# Side-chain swaps in a nanobody against a Verrucomicrobiota plasmid stabilization protein

The target was a plasmid stabilization protein from Verrucomicrobiota, or possibly one domain of it. The site was a mostly helical surface near its N-terminus, where acidic residues surround a hydrophobic patch. The binder was a 119-residue nanobody (VHH).

Target sequence: MKSQPVEYLERIEDDLLQAFDFYDSWLADGAEKFTEKFDDAIRWIEWNPELYPKKYRFYRRVILQRSYYAVYYVIEERVTTVVAVLDMRQEPKRIRQMLEARRKLLRAKRNQKWRR

Starting nanobody: EVQLLESGGGLVQPGGSLRLSCAASGRLRVIWTMAWFRQAPGKERELVSEISIIDSTNYADSVKGRFTISRDNSKNTLYLQMNSLKPEDTAVYYCNAIIVSRSGKSSYWGQGTLVTVSS

This is the structural model for those sequences.
Amino acid sequence: MKSQPVEYLERIEDDLLQAFDFYDSWLADGAEKFTEKFDDAIRWIEWNPELYPKKYRFYRRVILQRSYYAVYYVIEERVTTVVAVLDMRQEPKRIRQMLEARRKLLRAKRNQKWRR
Amino acid sequence: EVQLLESGGGLVQPGGSLRLSCAASGRLRVIWTMAWFRQAPGKERELVSEISIIDSTNYADSVKGRFTISRDNSKNTLYLQMNSLKPEDTAVYYCNAIIVSRSGKSSYWGQGTLVTVSS
Repeated sequence: MKSQPVEYLERIEDDLLQAFDFYDSWLADGAEKFTEKFDDAIRWIEWNPELYPKKYRFYRRVILQRSYYAVYYVIEERVTTVVAVLDMRQEPKRIRQMLEARRKLLRAKRNQKWRR
Repeated sequence: EVQLLESGGGLVQPGGSLRLSCAASGRLRVIWTMAWFRQAPGKERELVSEISIIDSTNYADSVKGRFTISRDNSKNTLYLQMNSLKPEDTAVYYCNAIIVSRSGKSSYWGQGTLVTVSS
């Protein structure tokens, strides 16, 4: 698979704000440090969407270096879409439920676009 | 301290194009949103376009299809490509950045760059 652009579900803004709050609560410049790791991961995903393994169905996961957070994404025909940025310490079942809920949002976004 | 420096303004004929740049420098933390605003003589400052940390974009109806906002995170630079310019686009264009820090979100403004569209 060749390089392709990265898109985001709008819900990712909420995920990022939660991560910022978490990292700022215990680490100096926490949000800043988290964002550096997040940006680096996105750069790698854009360069090669298949770089990181599938961990649940077609959802791929990259663990942010020395972090509890991971970026979950799916590879689509022309874009790679980030669907969640989550703390991995959550129960695996809750993570899977969140990913399925996010998939419904992604499908709705694509159906709306195609139907127009 | 955060500094925003606009460039690329000038005089252009209707139908022409300009590309504005805004370079951010200083103690940049987390850039949440960057935006272009404009203010024409006798009018209130209005949002032209914005781009979020997740590259979600928004455009004023008056510029949709003609203007394109983008950013280069490696250079902390915001761009506005303005095509099919009209006299009503004449304004001072301002760069705005919202920065997230431990104390909350703070807004910073550039000095502005003048765009004049006239025959």

None of these nanobodies was made or assayed, so every structure and binding effect here is a prediction. Numbering runs sequentially along each chain and follows no antibody scheme. Each variant was built on and compared with the best design so far, called the template.

At the start, CDR1 residues V30 and W32 covered the target's F20 and its surroundings, while R29 formed a salt bridge with target D29. In CDR2, S52 hydrogen-bonded to target E13, with I53 against target L16 and I54 against target Y8 and E13. From CDR3, R102 reached the target's D24 and L27.

## W32F, S56R and R102N

With W32F in CDR1, S56R in CDR2 and R102N in CDR3, predicted binding was improved. F32 met the same target residues as the tryptophan: E13, L17 and F20. S56 had had no stable partner, whereas R56 lay against target E10 and formed a salt bridge with E13, a natural match for this acidic stretch.

N102 gave up the arginine's hydrogen bonds to the target backbone at D24 and L27 and only grazed D24. Nearby, binder V100 gained contact with target F20. This comparison alone could not divide the credit, and all three swaps entered the template.

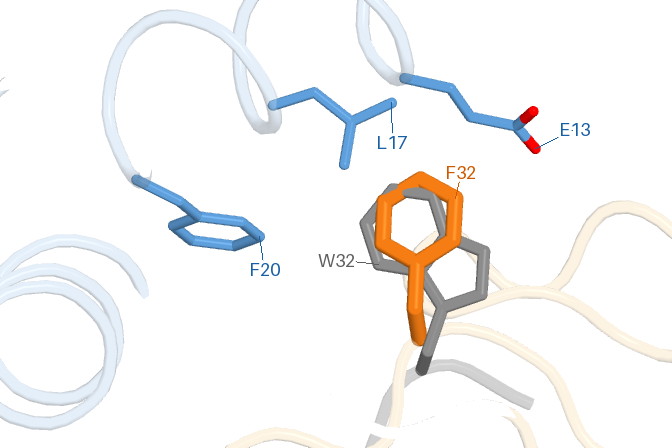
W32F beside target E13, L17 and F20, with the old side chain in gray, the new one in orange and target residues in blue. Dashes in these pictures mark polar contacts in a single prediction; some don't hold up in repeat predictions, and the text doesn't count them.

## R56K

Lysine at binder position 56 was computed to be unfavorable. Like arginine, it rested on target E10 and paired with E13, so the contacts did not explain the loss. Arginine's broad guanidinium group may engage carboxylates better than lysine's compact amine. R56 stayed.

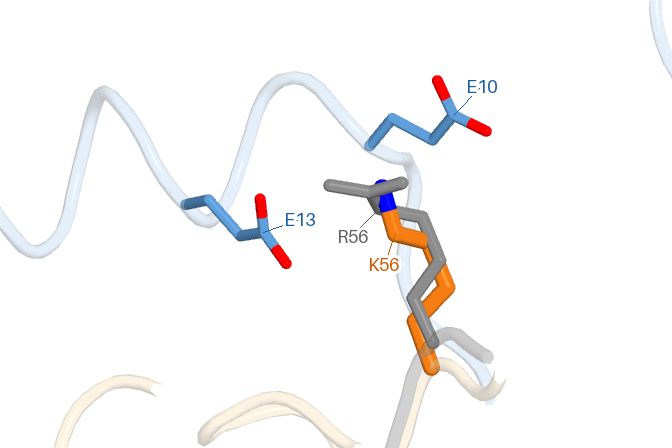
R56K with target E10 and E13.

## R56S

Returning binder position 56 to serine reduced predicted binding. The short, neutral side chain lost the salt bridge and only brushed target E10 and E13. This reversion isolated one of the first three swaps and showed that arginine contributed in its own right, so it was kept.

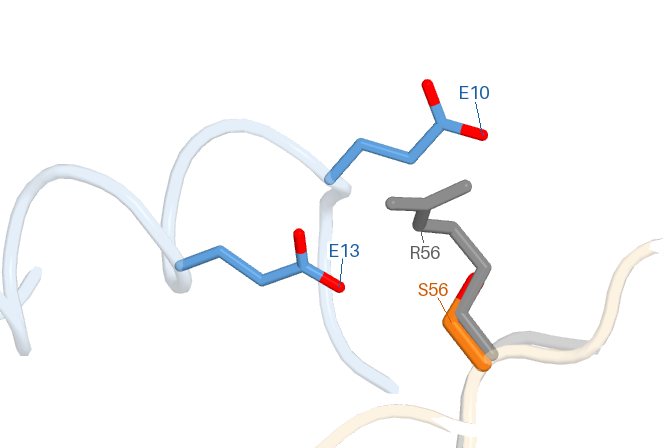
R56S next to target E10 and E13.

## S101G

The CDR3 swap S101G improved predicted binding. Serine had made only marginal contact with target D24, and glycine was similarly peripheral to D24 and A31. The clearer change was farther along the loop, where binder K105 came to rest on target L17. Glycine's small size or backbone freedom may have let CDR3 settle more comfortably. This variant became the template.

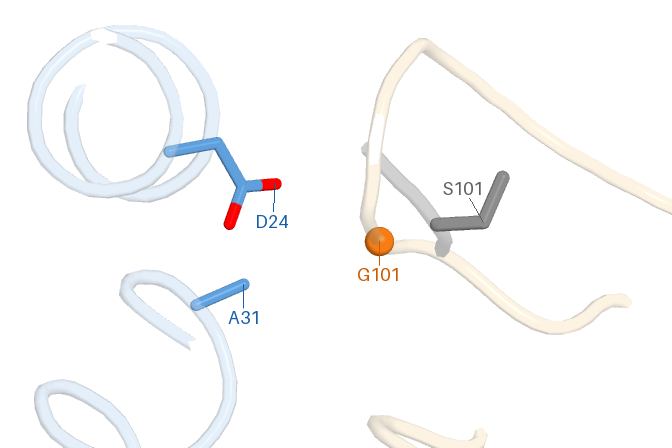
S101G near target D24 and A31.

## N102R

Predicted binding was reduced when N102R restored the original CDR3 arginine. In the current template, N102 hydrogen-bonded to target D24 through its own backbone. Arginine instead bonded to the target's backbone at D24 and L27, while binder R29 lost its packing against target E32. The longer reach may have come at the expense of the fit elsewhere. N102 was retained.

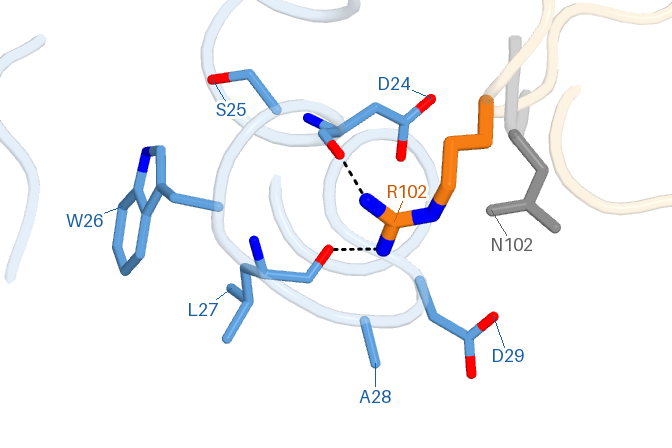
N102R beside the target stretch from D24 to D29.

## R29K

R29K, in CDR1, left predicted binding essentially unchanged. The arginine had formed salt bridges with target D29 and E32, whereas lysine only lay against E32. Those bridges apparently added little, perhaps because exposed ion pairs compete with water. With nothing gained, the template kept R29.

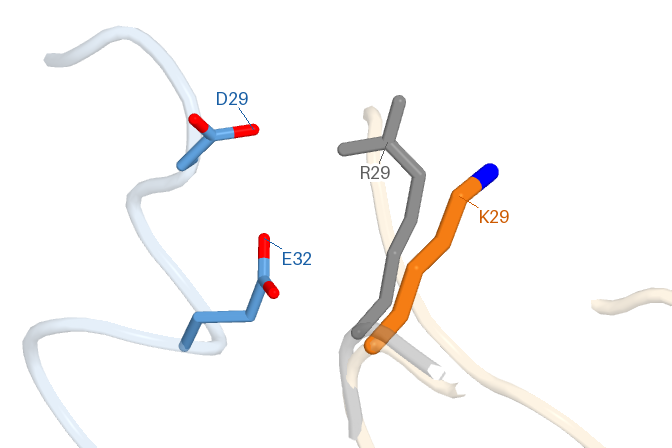
R29K with target D29 and E32.

## I54P, G101Y and S103H

Combining I54P in CDR2 with G101Y and S103H in CDR3 was computed to be strongly unfavorable. The variant could not be placed reliably on the target, so its contacts were unknown. In the template, I54 had leaned on target Y8 and E13, and positions 101 and 103 had skimmed D24. Proline could have distorted CDR2 and the new rings could have crowded CDR3, but neither idea was separable here. None was kept.

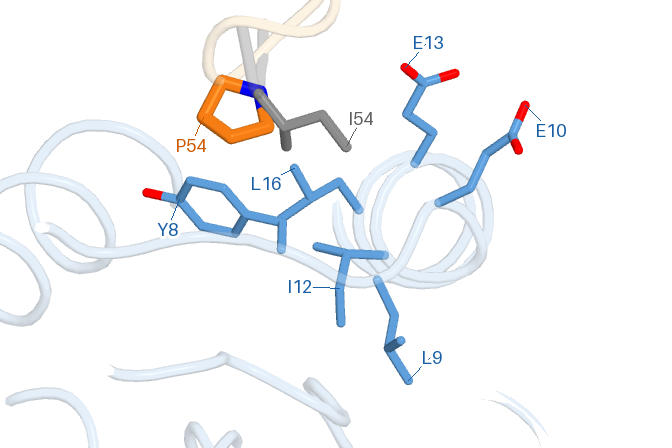
I54P with target Y8, E13 and their neighbors, the variant laid onto the template's pose.

## I53D, I54L and R56Y

Three CDR2 swaps, I53D, I54L and R56Y, sharply reduced predicted binding, and again the binding mode was uncertain. In the template, I53 had touched target F20, I54 had met Y8 and E13, and R56 had bridged to E10 and E13. Adding a carboxylate beside a hydrophobic patch while removing a positive charge from an acidic one was plausibly a poor match, though no single swap could be blamed. The template stood.

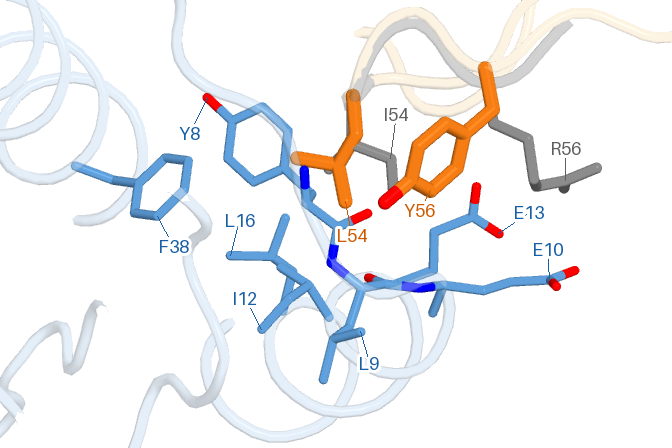
I54L and R56Y near target Y8, E10, E13 and L16, the variant laid onto the template's pose.

## R29Y, R56K and V100G

Predicted binding was greatly reduced by R29Y, R56K and V100G, one swap in each CDR, and the nanobody shifted on the target. Y29 left target D29 and E32 for R43, K56 scarcely reached E13, and G100 lacked the side chain that valine had set against F20.

Binder V30 also lost target A31 and E32, and S52 lost its hydrogen bond to E13. New contacts from I53 to target L16 and from I54 to E10 did not compensate. Weakening several anchors at once probably allowed the slide, and the variant was dropped.

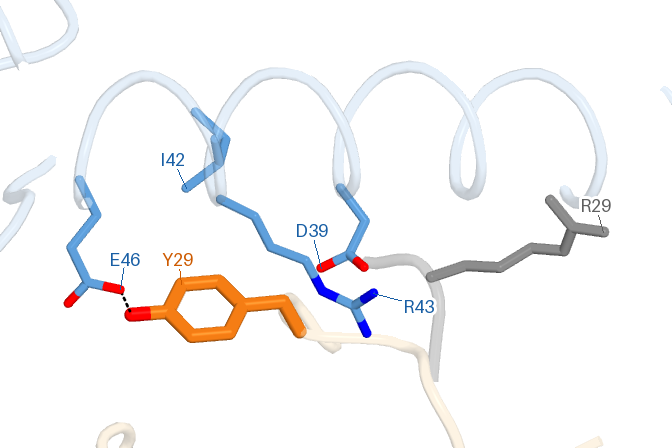
R29Y near target D39, I42, R43 and E46, with the old binder laid onto the new pose.

## R56I

On its own, R56I was computed to be unfavorable. The binder's isoleucine still lay against target E10 but could not replace the salt bridges to E10 and E13. Together with the lysine and serine results, this suggested that the position needed arginine's particular combination of charge, reach and shape. R56 remained.

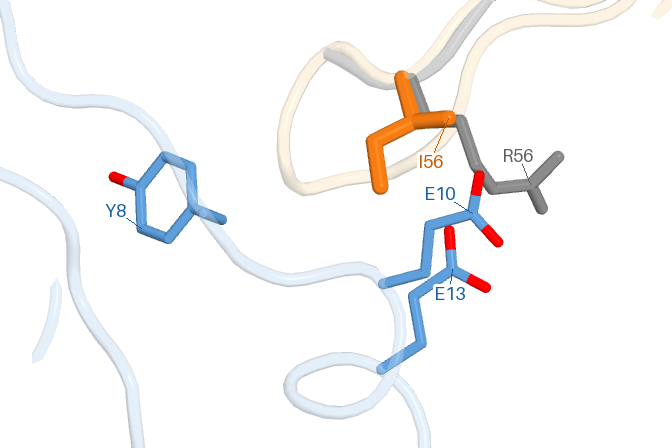
R56I with target Y8, E10 and E13.

## G101Y

Tried alone, G101Y reduced predicted binding. The bulky ring found no real partner, only grazing target D24, and binder K105 came away from target L17. That was the contact that had appeared with glycine, consistent with position 101 influencing how the loop sat. Glycine stayed.

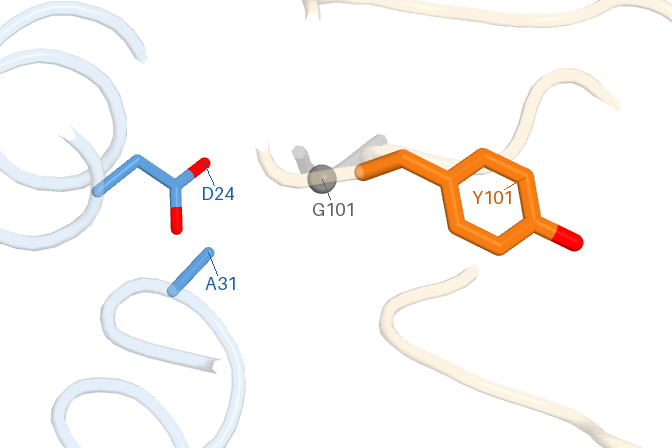
G101Y near target D24 and A31.

## I99L, S103N and G104S

The CDR3 set I99L, S103N and G104S was computed to be favorable. Positions 99 and 104 made no lasting target contact before or after. S103 had only skimmed target D24, but N103 nestled against it and bonded to it through its own backbone, while also hydrogen-bonding to target S25 and the backbone of D21. In CDR1, R27 gained a salt bridge with target E32.

An amide can both donate and accept hydrogen bonds, which suits this polar helix end. N103 was therefore the likeliest contributor, although it was never isolated. All three swaps were carried forward.

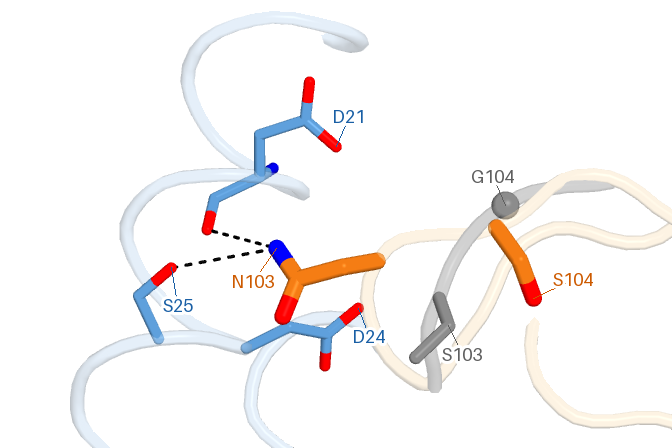
S103N and G104S beside target D21, D24 and S25.

## V30L

V30L lengthened a CDR1 side chain, and predicted binding was greatly reduced. Leucine kept valine's contacts with target F20, A31 and E32 and added T35. Binder I54 gained target I12, while R29 lost its packing on E32. The contacts hardly explained so large a drop, but the space may fit valine closely enough that anything bigger strains CDR1. V30 was kept.

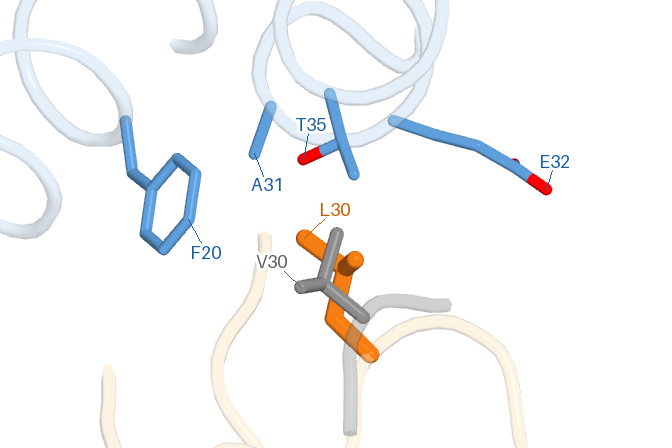
V30L among target F20, A31, E32 and T35.

## R27K, V30I and I53L

R27K and V30I in CDR1, together with I53L in CDR2, were computed to be highly unfavorable. K27 lost arginine's salt bridges to target D29 and E32. I30 retained valine's partners, and L53 added target L16 to its F20 contact.

Elsewhere, binder R29 slipped off target E32, F32 off F20, and N103 lost its bond to S25. Enlarging position 30 had again coincided with a large loss, though the other swaps could have shared responsibility. All three were discarded.

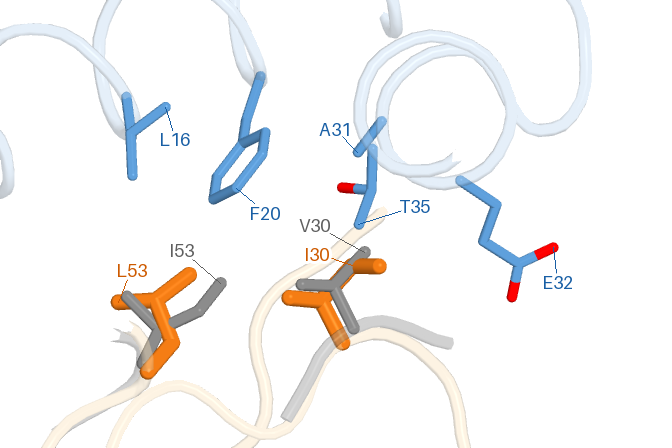
V30I and I53L with target L16, F20, A31, E32 and T35.

## S52H, I54M and V100I

With S52H and I54M in CDR2 and V100I in CDR3, predicted binding was reduced. H52 touched target E13 without serine's hydrogen bond. M54 kept target Y8 and traded E13 for L16 and F38, while I100 met F20 as valine had. Binder I53 gained target L16, but F32 lost F20. The added hydrophobic contacts apparently did not repay those losses, and the template was unchanged.

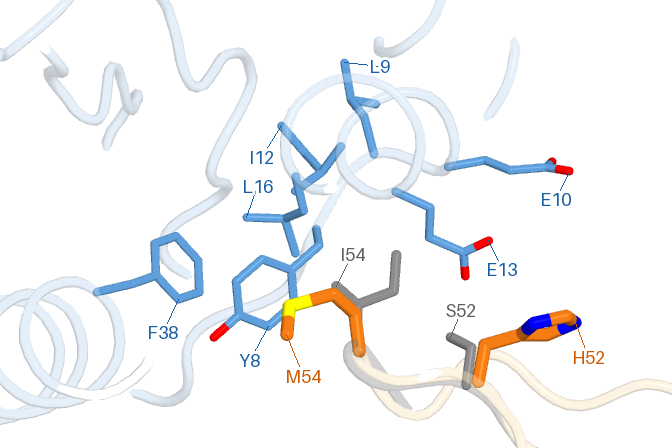
I54M and S52H near target Y8, E13, L16 and F38.

## R27G, F32Y and V100I

A large reduction in predicted binding followed R27G and F32Y in CDR1 with V100I in CDR3. Glycine removed the salt bridges to target D29 and E32. Y32 kept target L17 and F20 but lost E13, and I100 stayed against F20. The missing charge, the added hydroxyl or crowding around F20 could each have mattered. None was adopted.

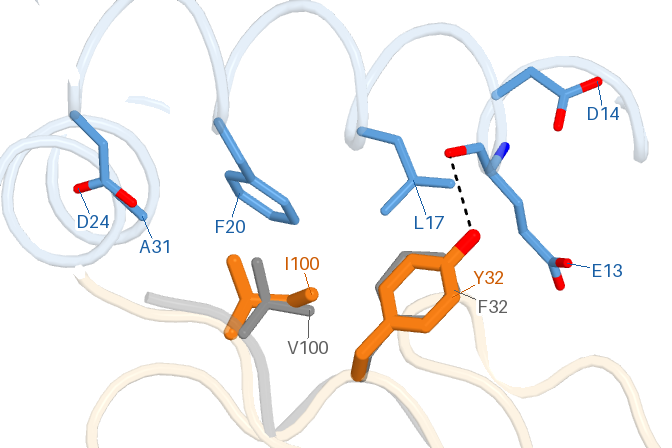
F32Y and V100I with target E13, L17, F20 and nearby residues.

## G101D

The single CDR3 swap G101D was computed to be strongly unfavorable. Aspartate, like glycine, made only glancing contact with target D24, yet other interactions disappeared: binder R27 with target E32, N103 with S25, and K105 with L17. Serine and tyrosine had also trailed glycine, so a side chain here probably hindered the loop, and repulsion from D24 may have added to the cost. G101 stayed.

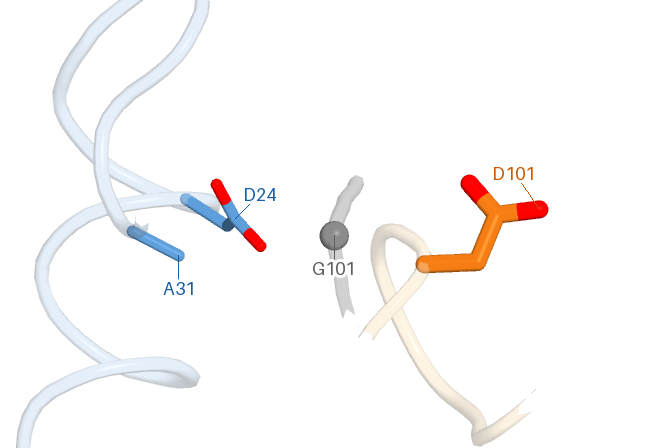
G101D near target D24 and A31.

## The resulting design

The best design was the template that emerged from I99L, S103N and G104S, and it also carried W32F, S56R, S101G and R102N. Its predicted binding was greatly improved over the start, and its interface was modelled with confidence.

Final nanobody: EVQLLESGGGLVQPGGSLRLSCAASGRLRVIFTMAWFRQAPGKERELVSEISIIDRTNYADSVKGRFTISRDNSKNTLYLQMNSLKPEDTAVYYCNAILVGNNSKSSYWGQGTLVTVSS

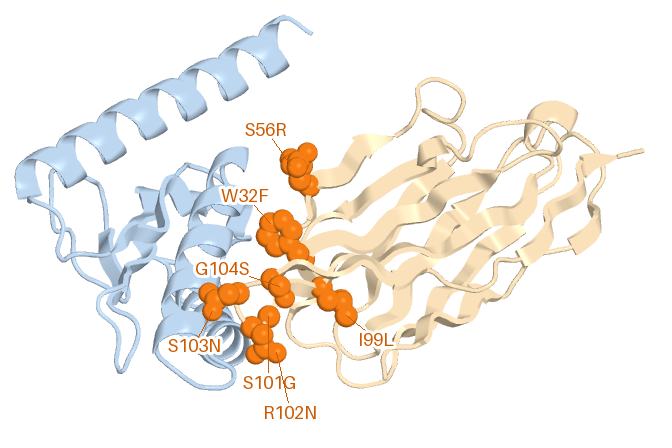
The final complex, with the target in pale blue, the binder in pale orange and side chains that differ from the start as orange spheres.

## What this target wants from a binder

The predictions favored a closely fitted hydrophobic center, with binder V30, F32, I53 and V100 gathered around target F20, I54 against target Y8 and K105 against L17. Valine was clearly preferred to leucine at position 30, while the other residues in this group were never varied alone.

On the acidic rim, they favored arginine at binder position 56, facing target E10 and E13, with S52 also bonding to E13. R27 paired with target D29 and E32, and both variants that replaced it fared badly, though alongside other swaps. Position 29 tolerated lysine.

In CDR3, the models preferred glycine at 101 and asparagine at 102, and the best design used N103 to hydrogen-bond with target D21, D24 and S25. They argued against extra bulk at 30, against side chains at 101, especially an acidic one, and against replacing R56 even with lysine.